# Reading a nanobody interface, edit by edit

A tryptophan, the site's only aromatic residue, sits on a helix of our target, a Primase C-terminal 2 domain-containing protein from Rhodobacterales. The binder is a nanobody. All structures and binding effects here are computed, not measured.

Target sequence: MTLGEVLTAARNSGNGIQDWLAPAEPEIWAALGEAAEAEGLDHATYARLAVADFSNRAPEEDWATMMSRIRDAQDPGQACLLSMITWRMANGDGKCGHSH

Starting binder: QVQLVESGGGLVQAGDSLRLSCAASGRTDNIILMAWFRQAPGKEREFVAAILWSGGYSYYADSVRGRFTISKDNAKNTVNLRMNSLKSEDTAIYYCAALNEDDIELEDGILLEFYWGQGTQVTVSS

The two are predicted to dock like this:
Amino acid sequence: MTLGEVLTAARNSGNGIQDWLAPAEPEIWAALGEAAEAEGLDHATYARLAVADFSNRAPEEDWATMMSRIRDAQDPGQACLLSMITWRMANGDGKCGHSH
Amino acid sequence: QVQLVESGGGLVQAGDSLRLSCAASGRTDNIILMAWFRQAPGKEREFVAAILWSGGYSYYADSVRGRFTISKDNAKNTVNLRMNSLKSEDTAIYYCAALNEDDIELEDGILLEFYWGQGTQVTVSS
Repeated sequence: MTLGEVLTAARNSGNGIQDWLAPAEPEIWAALGEAAEAEGLDHATYARLAVADFSNRAPEEDWATMMSRIRDAQDPGQACLLSMITWRMANGDGKCGHSH
Repeated sequence: QVQLVESGGGLVQAGDSLRLSCAASGRTDNIILMAWFRQAPGKEREFVAAILWSGGYSYYADSVRGRFTISKDNAKNTVNLRMNSLKSEDTAIYYCAALNEDDIELEDGILLEFYWGQGTQVTVSS
């Protein structure tokens, strides 16, 4: 297998957030859709914003909680992404900021 | 893919200090954060500390807050863990980890991937 074939297979093994989140956590998927629509975003764009906002604003305890979950997760990256999304839905009607 | 190599582990006495280093190589452009985890024998791997790669904010587990300091050097793609006032409960294999965003072309998807080092042993004797 060439390097190009290895990289292509790795990319092709990844999925959009709909493929893994909607069947695994349908209630969260529905809530994400509603939150994204309220901001004029699709699901993937909301997820990217959640990653950026968590990275910039989440307090230490939320980082520690998220990091502790990865030790037993089947897909620790998905576990982190889900944590960041749910964090933003709970903490972050982000356009108002944290002091509104 | 990202490759992580830890160094700096060893055997020390309670109260001593150690400095761990971790060098990242490969596709380092998309690192979101780097972190240290540890695993004591017979226990689950646990979070120790993390540092955001772009912003530099640091986060610590309660058990190490005030004793450990995480720092980074973006130019060298390295993260360090300075461990002061070591206790016997700090004995563990310490793993460097990096959280990277891997782009997915289909529907502008997002995939987060953790990359792990091989670990370095820290042993604190009383």

Numbering is sequential along each chain, not by an antibody scheme. Initially, the binder's loops CDR1 and CDR2 meet target Trp63, while CDR3 reaches target Arg48 and a hydrophobic patch around Cys80. Every design edits the current lead, the best binder so far, and is compared with it.

## Leu112Pro

Problem: Does Leu112Pro push affinity up or down?

Solution: Down, by prediction. In CDR3, Leu112 rests against target Val51, Cys80, Leu81 and Met84; with proline, no reliable pose emerges. Proline probably covers less of this patch and constrains the backbone. Leucine stays.

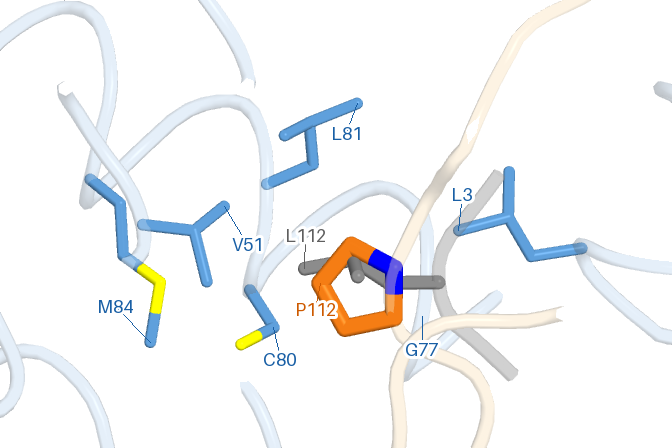
Leu112Pro near target Val51, Cys80, Leu81 and Met84, with the old side chain gray, the new orange and the target blue. In every panel, a dashed line is a polar contact in that particular model; the text counts only contacts that most of the models share.

## Ser58Tyr and Leu111Phe

Problem: Would Ser58Tyr with Leu111Phe bind more weakly or more strongly?

Solution: Probably neither; the predictions are roughly equal. Position 58 in CDR2 loses a glancing contact with target Glu60, while Phe111 in CDR3 gains packing against target Gly16. Neither edit is kept.

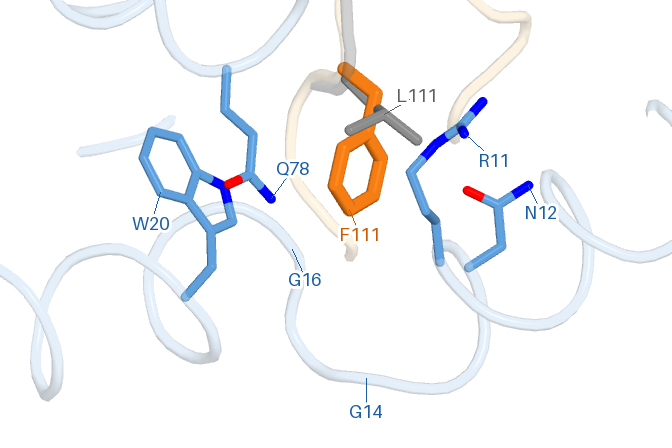
Leu111Phe near target Gly14, Gly16 and Trp20.

## Leu33Tyr

Problem: Does the Leu33Tyr design bind more tightly or more loosely?

Solution: More loosely, the model predicts. Leu33 in CDR1 lies against target Trp63 and Met67. Tyrosine leaves the pose uncertain, perhaps because its larger ring fits poorly, and is dropped.

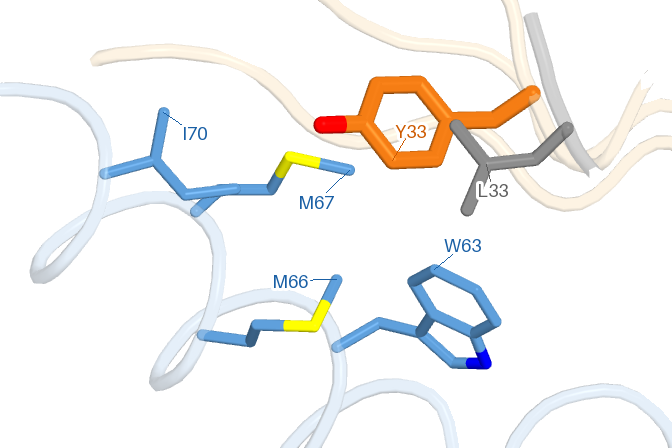
Leu33Tyr near target Trp63, Met66 and Met67.

## Leu33Gln and Ser58Thr

Problem: In what direction, if any, would Leu33Gln and Ser58Thr move binding?

Solution: Sharply downward, as computed, so both are discarded. No dependable pose remains. Polar glutamine may suit target Trp63 and Met67 poorly, though Ser58Thr could contribute.

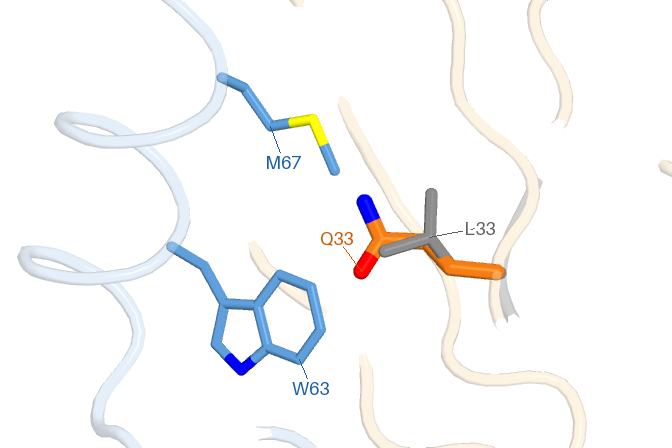
Leu33Gln, laid onto the earlier pose, near target Trp63 and Met67.

## Tyr57Asp and Tyr59Leu

Problem: Do Tyr57Asp and Tyr59Leu push affinity up or down?

Solution: Up, by prediction, and both CDR2 edits enter the current lead. Leu59 keeps tyrosine's packing against target Glu60 and Trp63 but loses its hydrogen bond to Trp63. Position 57 has no steady contact before or after, while binder Ile110 newly reaches target Val51. The hydrogen bond seems dispensable, but neither edit earns sole credit.

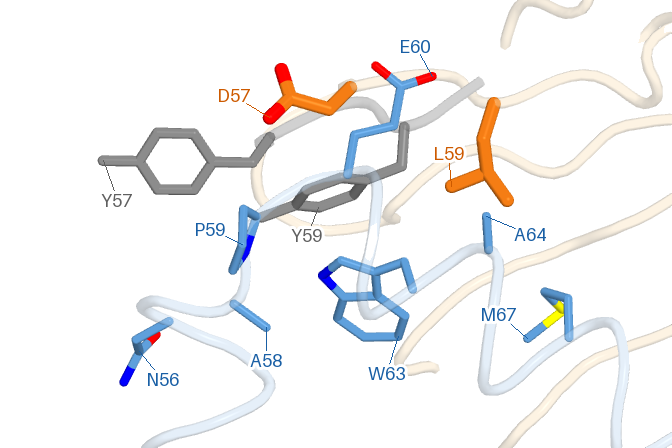
Tyr59Leu and Tyr57Asp near target Ala58, Glu60 and Trp63.

## Leu99Ser

Problem: Would Leu99Ser make binding weaker or stronger?

Solution: Much weaker, the model expects. Leu99 in CDR3 touches target Cys80, and serine yields no trustworthy pose. A small polar group probably cannot replace that hydrophobic cover. Leucine stays.

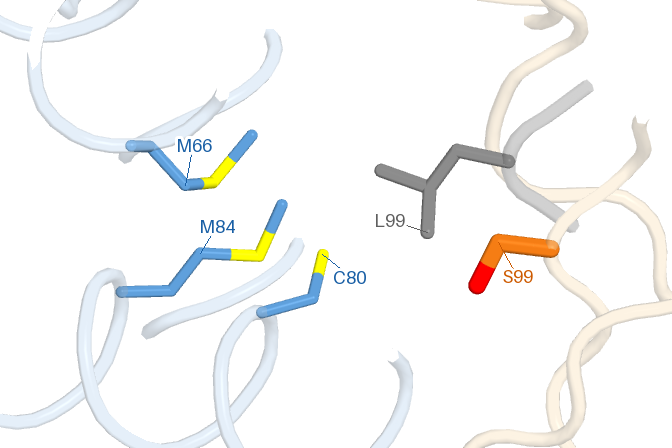
Leu99Ser near target Met66, Cys80 and Met84.

## Ile110Val

Problem: Does Ile110Val tighten or loosen binding?

Solution: Neither; predicted binding is about the same. One carbon shorter, valine keeps this CDR3 position against target Ala47, Arg48 and Leu81 but loses Val51, apparently at little cost. The edit is not kept.

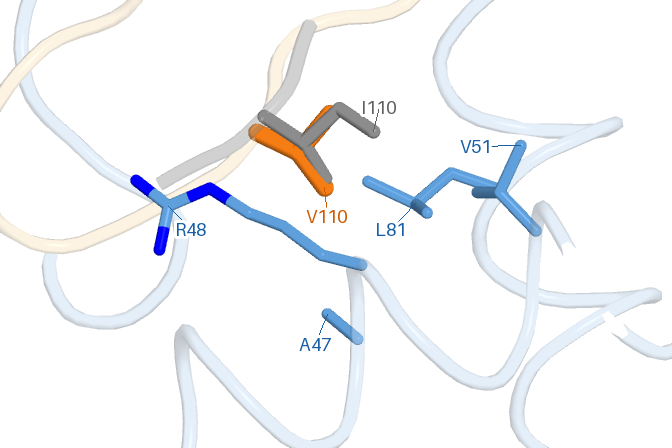
Ile110Val near target Ala47, Arg48, Val51 and Leu81.

## Leu33Tyr, Ile110Trp and Phe114Tyr

Problem: Which way, if any, would Leu33Tyr, Ile110Trp and Phe114Tyr move binding?

Solution: Far downward in the model; none is kept. All three enlarge packed side chains, including CDR3's Phe114 against target Ile70, Pro76 and Cys80, and the pose becomes unreliable. Crowding is plausible, and Leu33Tyr is already unfavorable alone.

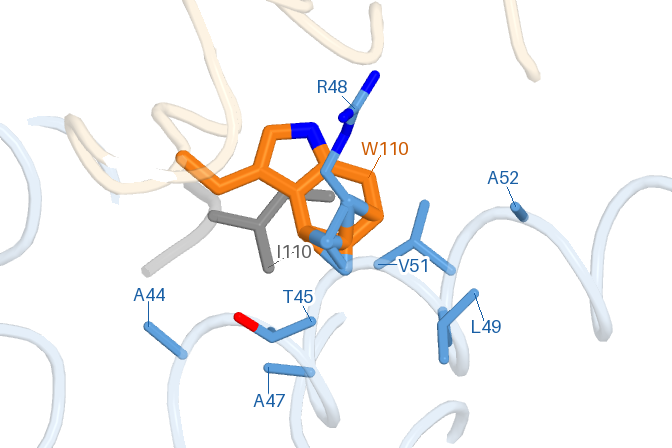
Ile110Trp near target Ala47, Arg48 and Val51.

## Leu33Ile

Problem: Does Leu33Ile push affinity up or down?

Solution: Down, as computed, so leucine stays. Isoleucine still meets target Trp63 and Met67, so the contacts do not explain the loss. Branching nearer the backbone may fit less well.

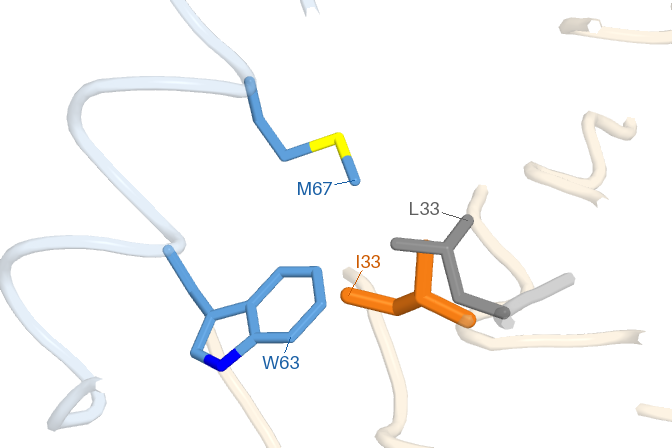
Leu33Ile near target Trp63 and Met67.

## Leu59Tyr and Leu112Phe

Problem: Would Leu59Tyr with Leu112Phe bind more weakly or more strongly?

Solution: Far more weakly, by prediction; both are dropped. No convincing pose forms. Phenylalanine may crowd the patch around target Cys80 that leucine covers, but restoring binder Tyr59 could also hurt.

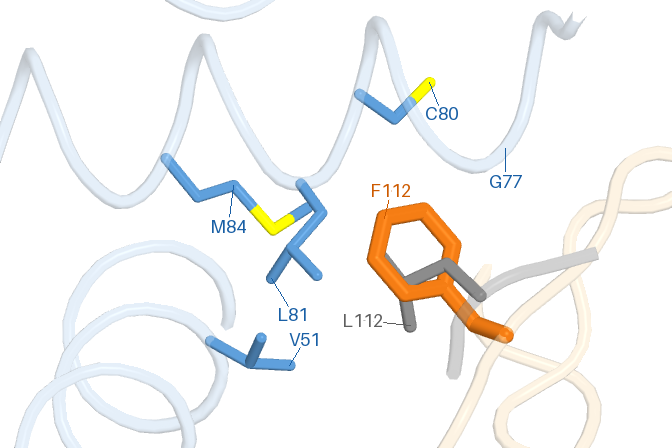
Leu112Phe, laid onto the earlier pose, near target Val51, Cys80 and Met84.

## Glu105Pro

Problem: Does the Glu105Pro design bind more tightly or more loosely?

Solution: Much more tightly, the model predicts, and it becomes the current lead. Neither residue at this CDR3 position steadily touches the target. However, binder Leu106 gains packing and a backbone hydrogen bond with target Arg48, and binder Asp108 bonds backbone to backbone with target Ile17. Proline's ring restricts the backbone and may hold the loop in a suitable shape.

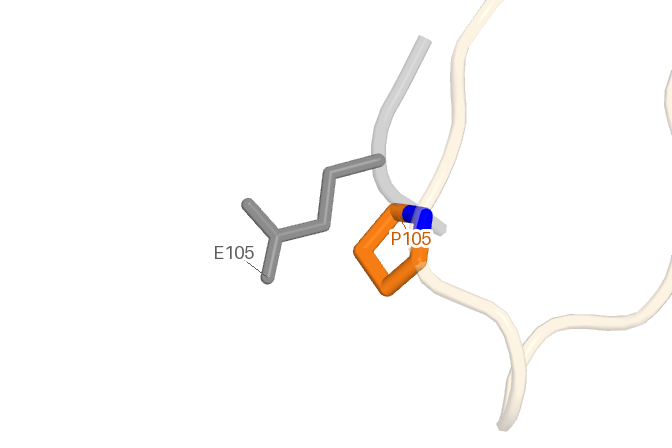
Glu105Pro, with no target residue close enough to draw.

## Leu33Pro and Leu106Met

Problem: In what direction, if any, would Leu33Pro and Leu106Met move binding?

Solution: Steeply downward, as modelled; neither is kept. Leucines against target Trp63, Met67 and Arg48 are replaced, leaving no credible pose. Given the earlier sensitivity of position 33, proline is the likelier cause, though it is not isolated.

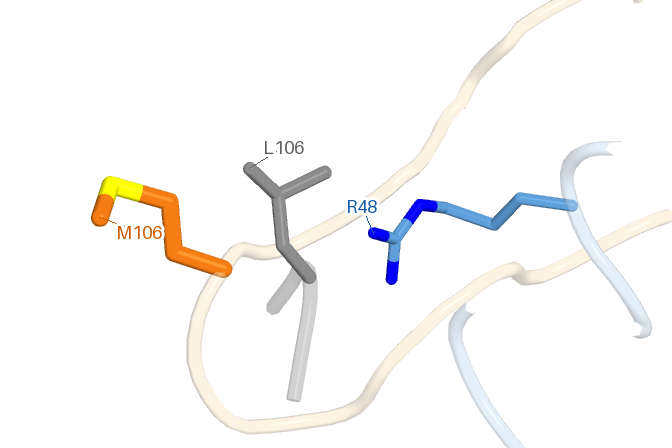
Leu106Met, laid onto the earlier pose, near target Arg48.

## Asp57Arg

Problem: Does Asp57Arg push affinity up or down?

Solution: Far down, by prediction, so the current lead stands. Arginine adds a hydrogen bond to the backbone of target Ala58, and other gains include a salt bridge from binder Glu101 to target Arg48. Yet binder Leu106 and Asp108 lose their backbone bonds, and binder Leu112 leaves target Met84. These losses may outweigh the gains.

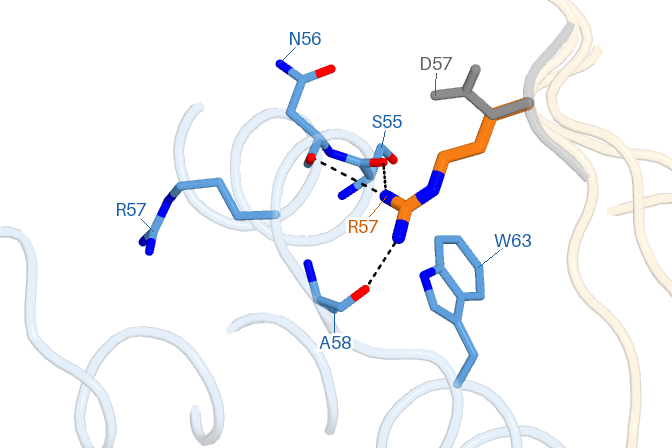
Asp57Arg near target Asn56, Ala58 and Trp63, with the old binder laid onto the new pose.

## Leu59Tyr, Asp108Gly and Ile110Pro

Problem: Would Leu59Tyr, Asp108Gly and Ile110Pro make binding weaker or stronger?

Solution: Much weaker, the model expects; none is kept. Tyr59 still meets target Glu60 and Trp63, but the pose shifts. Gly108 loses the bond to target Ile17, Pro110 finds no steady partner, and binder Leu106 releases target Arg48.

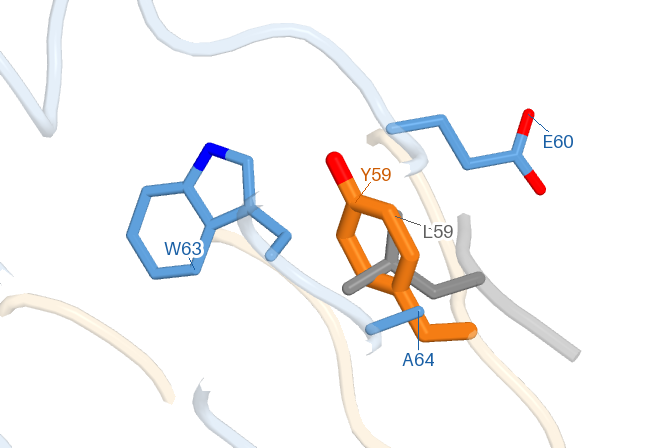
Leu59Tyr near target Glu60, Trp63 and Ala64.

## Asp108Gly and Ile110Pro

Problem: Do Asp108Gly and Ile110Pro by themselves tighten or loosen binding?

Solution: They loosen it, as computed, and are dropped. The pose shifts again, Pro110 lands against target Trp20, and the same backbone bonds disappear. Flexible glycine may unsettle the loop. The smaller loss without Leu59Tyr suggests that leucine suits position 59 better.

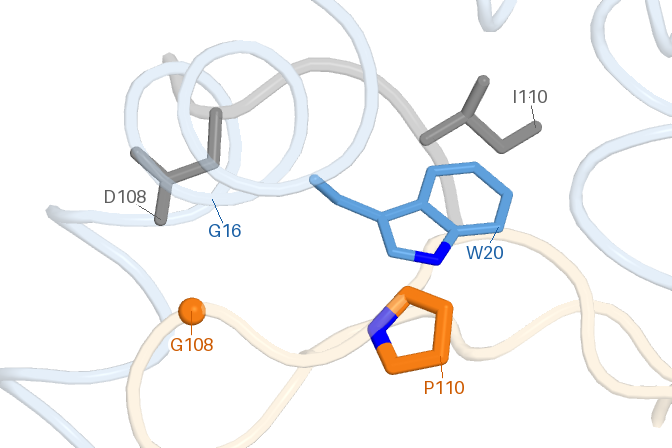
Ile110Pro and Asp108Gly near target Gly16 and Trp20, with the old binder laid onto the new pose.

## Leu52Val, Asp57Arg and Ile110Pro

Problem: Which way, if any, would Leu52Val, Asp57Arg and Ile110Pro move binding?

Solution: Upward, by prediction, and all three join the current lead. Val52 in CDR2 stays against target Trp63, Arg57 bonds to target Ala58's backbone, and Pro110 keeps isoleucine's partners. Binder Ile32 also reaches Trp63, while target Arg48 gains a salt bridge from binder Glu101 and a backbone bond from binder Ile104. Since Asp57Arg alone is strongly unfavorable, the edits appear to depend on one another.

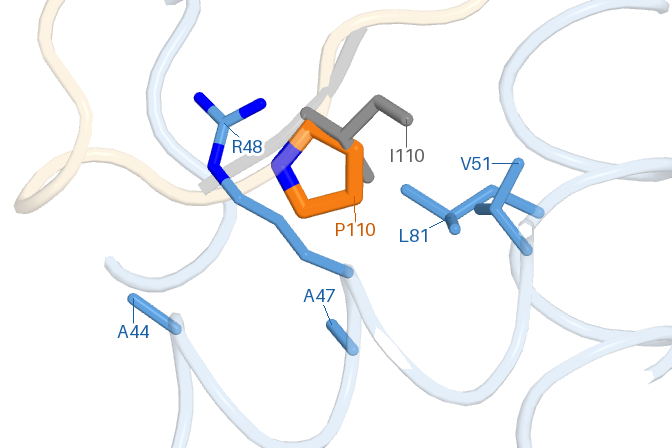
Ile110Pro near target Ala47, Arg48, Val51 and Leu81.

## Ser54Gly, Leu59Ile and Asp108Arg

Problem: Do Ser54Gly, Leu59Ile and Asp108Arg push affinity up or down?

Solution: Neither direction, the model suggests, so none is kept. Gly54 in CDR2 loses a faint contact with target Asn56, Ile59 adds target Ala64, and Arg108 reaches target Gly14 and Asn15 while preserving the backbone bond to Ile17. Packing lost by binder Ile32, Leu111 and Leu112 may offset the gains.

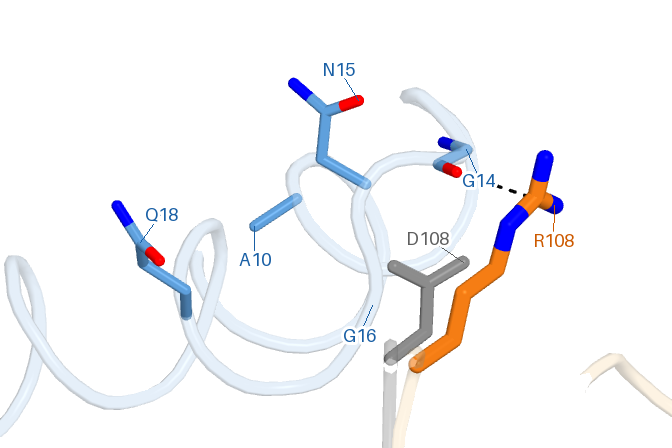
Asp108Arg near target Gly14, Asn15 and Gly16.

## Arg57Asn, Leu106Ile and Leu112Phe

Problem: Would Arg57Asn, Leu106Ile and Leu112Phe make binding weaker or stronger?

Solution: Far weaker, as modelled; all are dropped. Phe112 retains leucine's partners, but the pose shifts. Asn57 loses the bond to target Ala58, Ile106 only grazes target Leu7 and Arg48, and binder Ile104 and Pro105 lose their backbone bonds to that arginine. No single edit can be blamed.

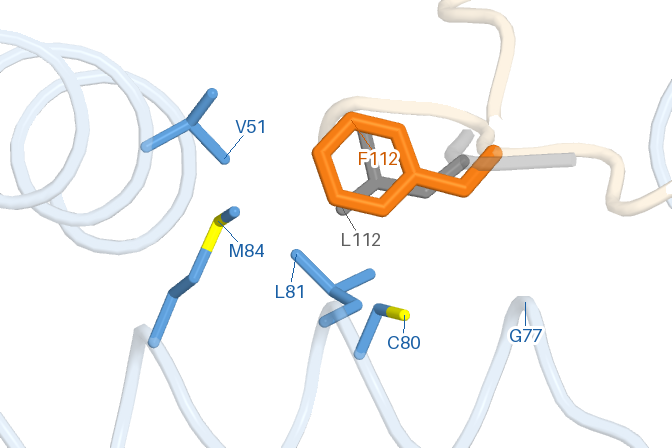
Leu112Phe near target Val51, Cys80, Leu81 and Met84.

## What this target wants

The best design overall carries Leu52Val, Tyr57Arg, Tyr59Leu, Glu105Pro and Ile110Pro, and is predicted to bind far better than the start.

Final binder: QVQLVESGGGLVQAGDSLRLSCAASGRTDNIILMAWFRQAPGKEREFVAAIVWSGGRSLYADSVRGRFTISKDNAKNTVNLRMNSLKSEDTAIYYCAALNEDDIPLEDGPLLEFYWGQGTQVTVSS

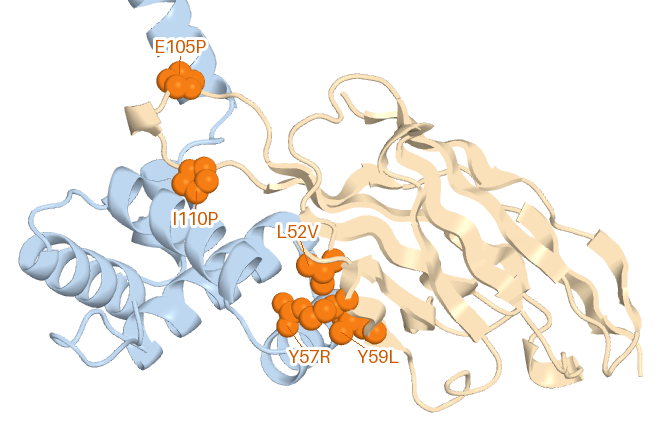
The final complex, with the target pale blue, the binder pale orange and side chains that differ from the start as orange spheres.

The predictions favor medium-sized hydrophobic side chains on two patches. Binder Leu33, Val52 and Leu59 meet target Trp63, while binder Leu99 and Leu112 cover the area around target Cys80. Binder Phe37, Phe47 and Phe114 add aromatic packing across target Met67, Ile70 and Pro76.

They also favor a CDR3 whose backbone bonds to target Arg48 and Ile17, with proline at binder position 105 and a compact nonpolar residue at 110. Binder Arg57 and Pro110 are favored only in the combination with Val52.

They count against replacing binder Leu33, even with isoleucine, and against serine at 99 or proline at 112. Combinations containing binder Phe112 or Gly108, or restoring Tyr59, also fare poorly.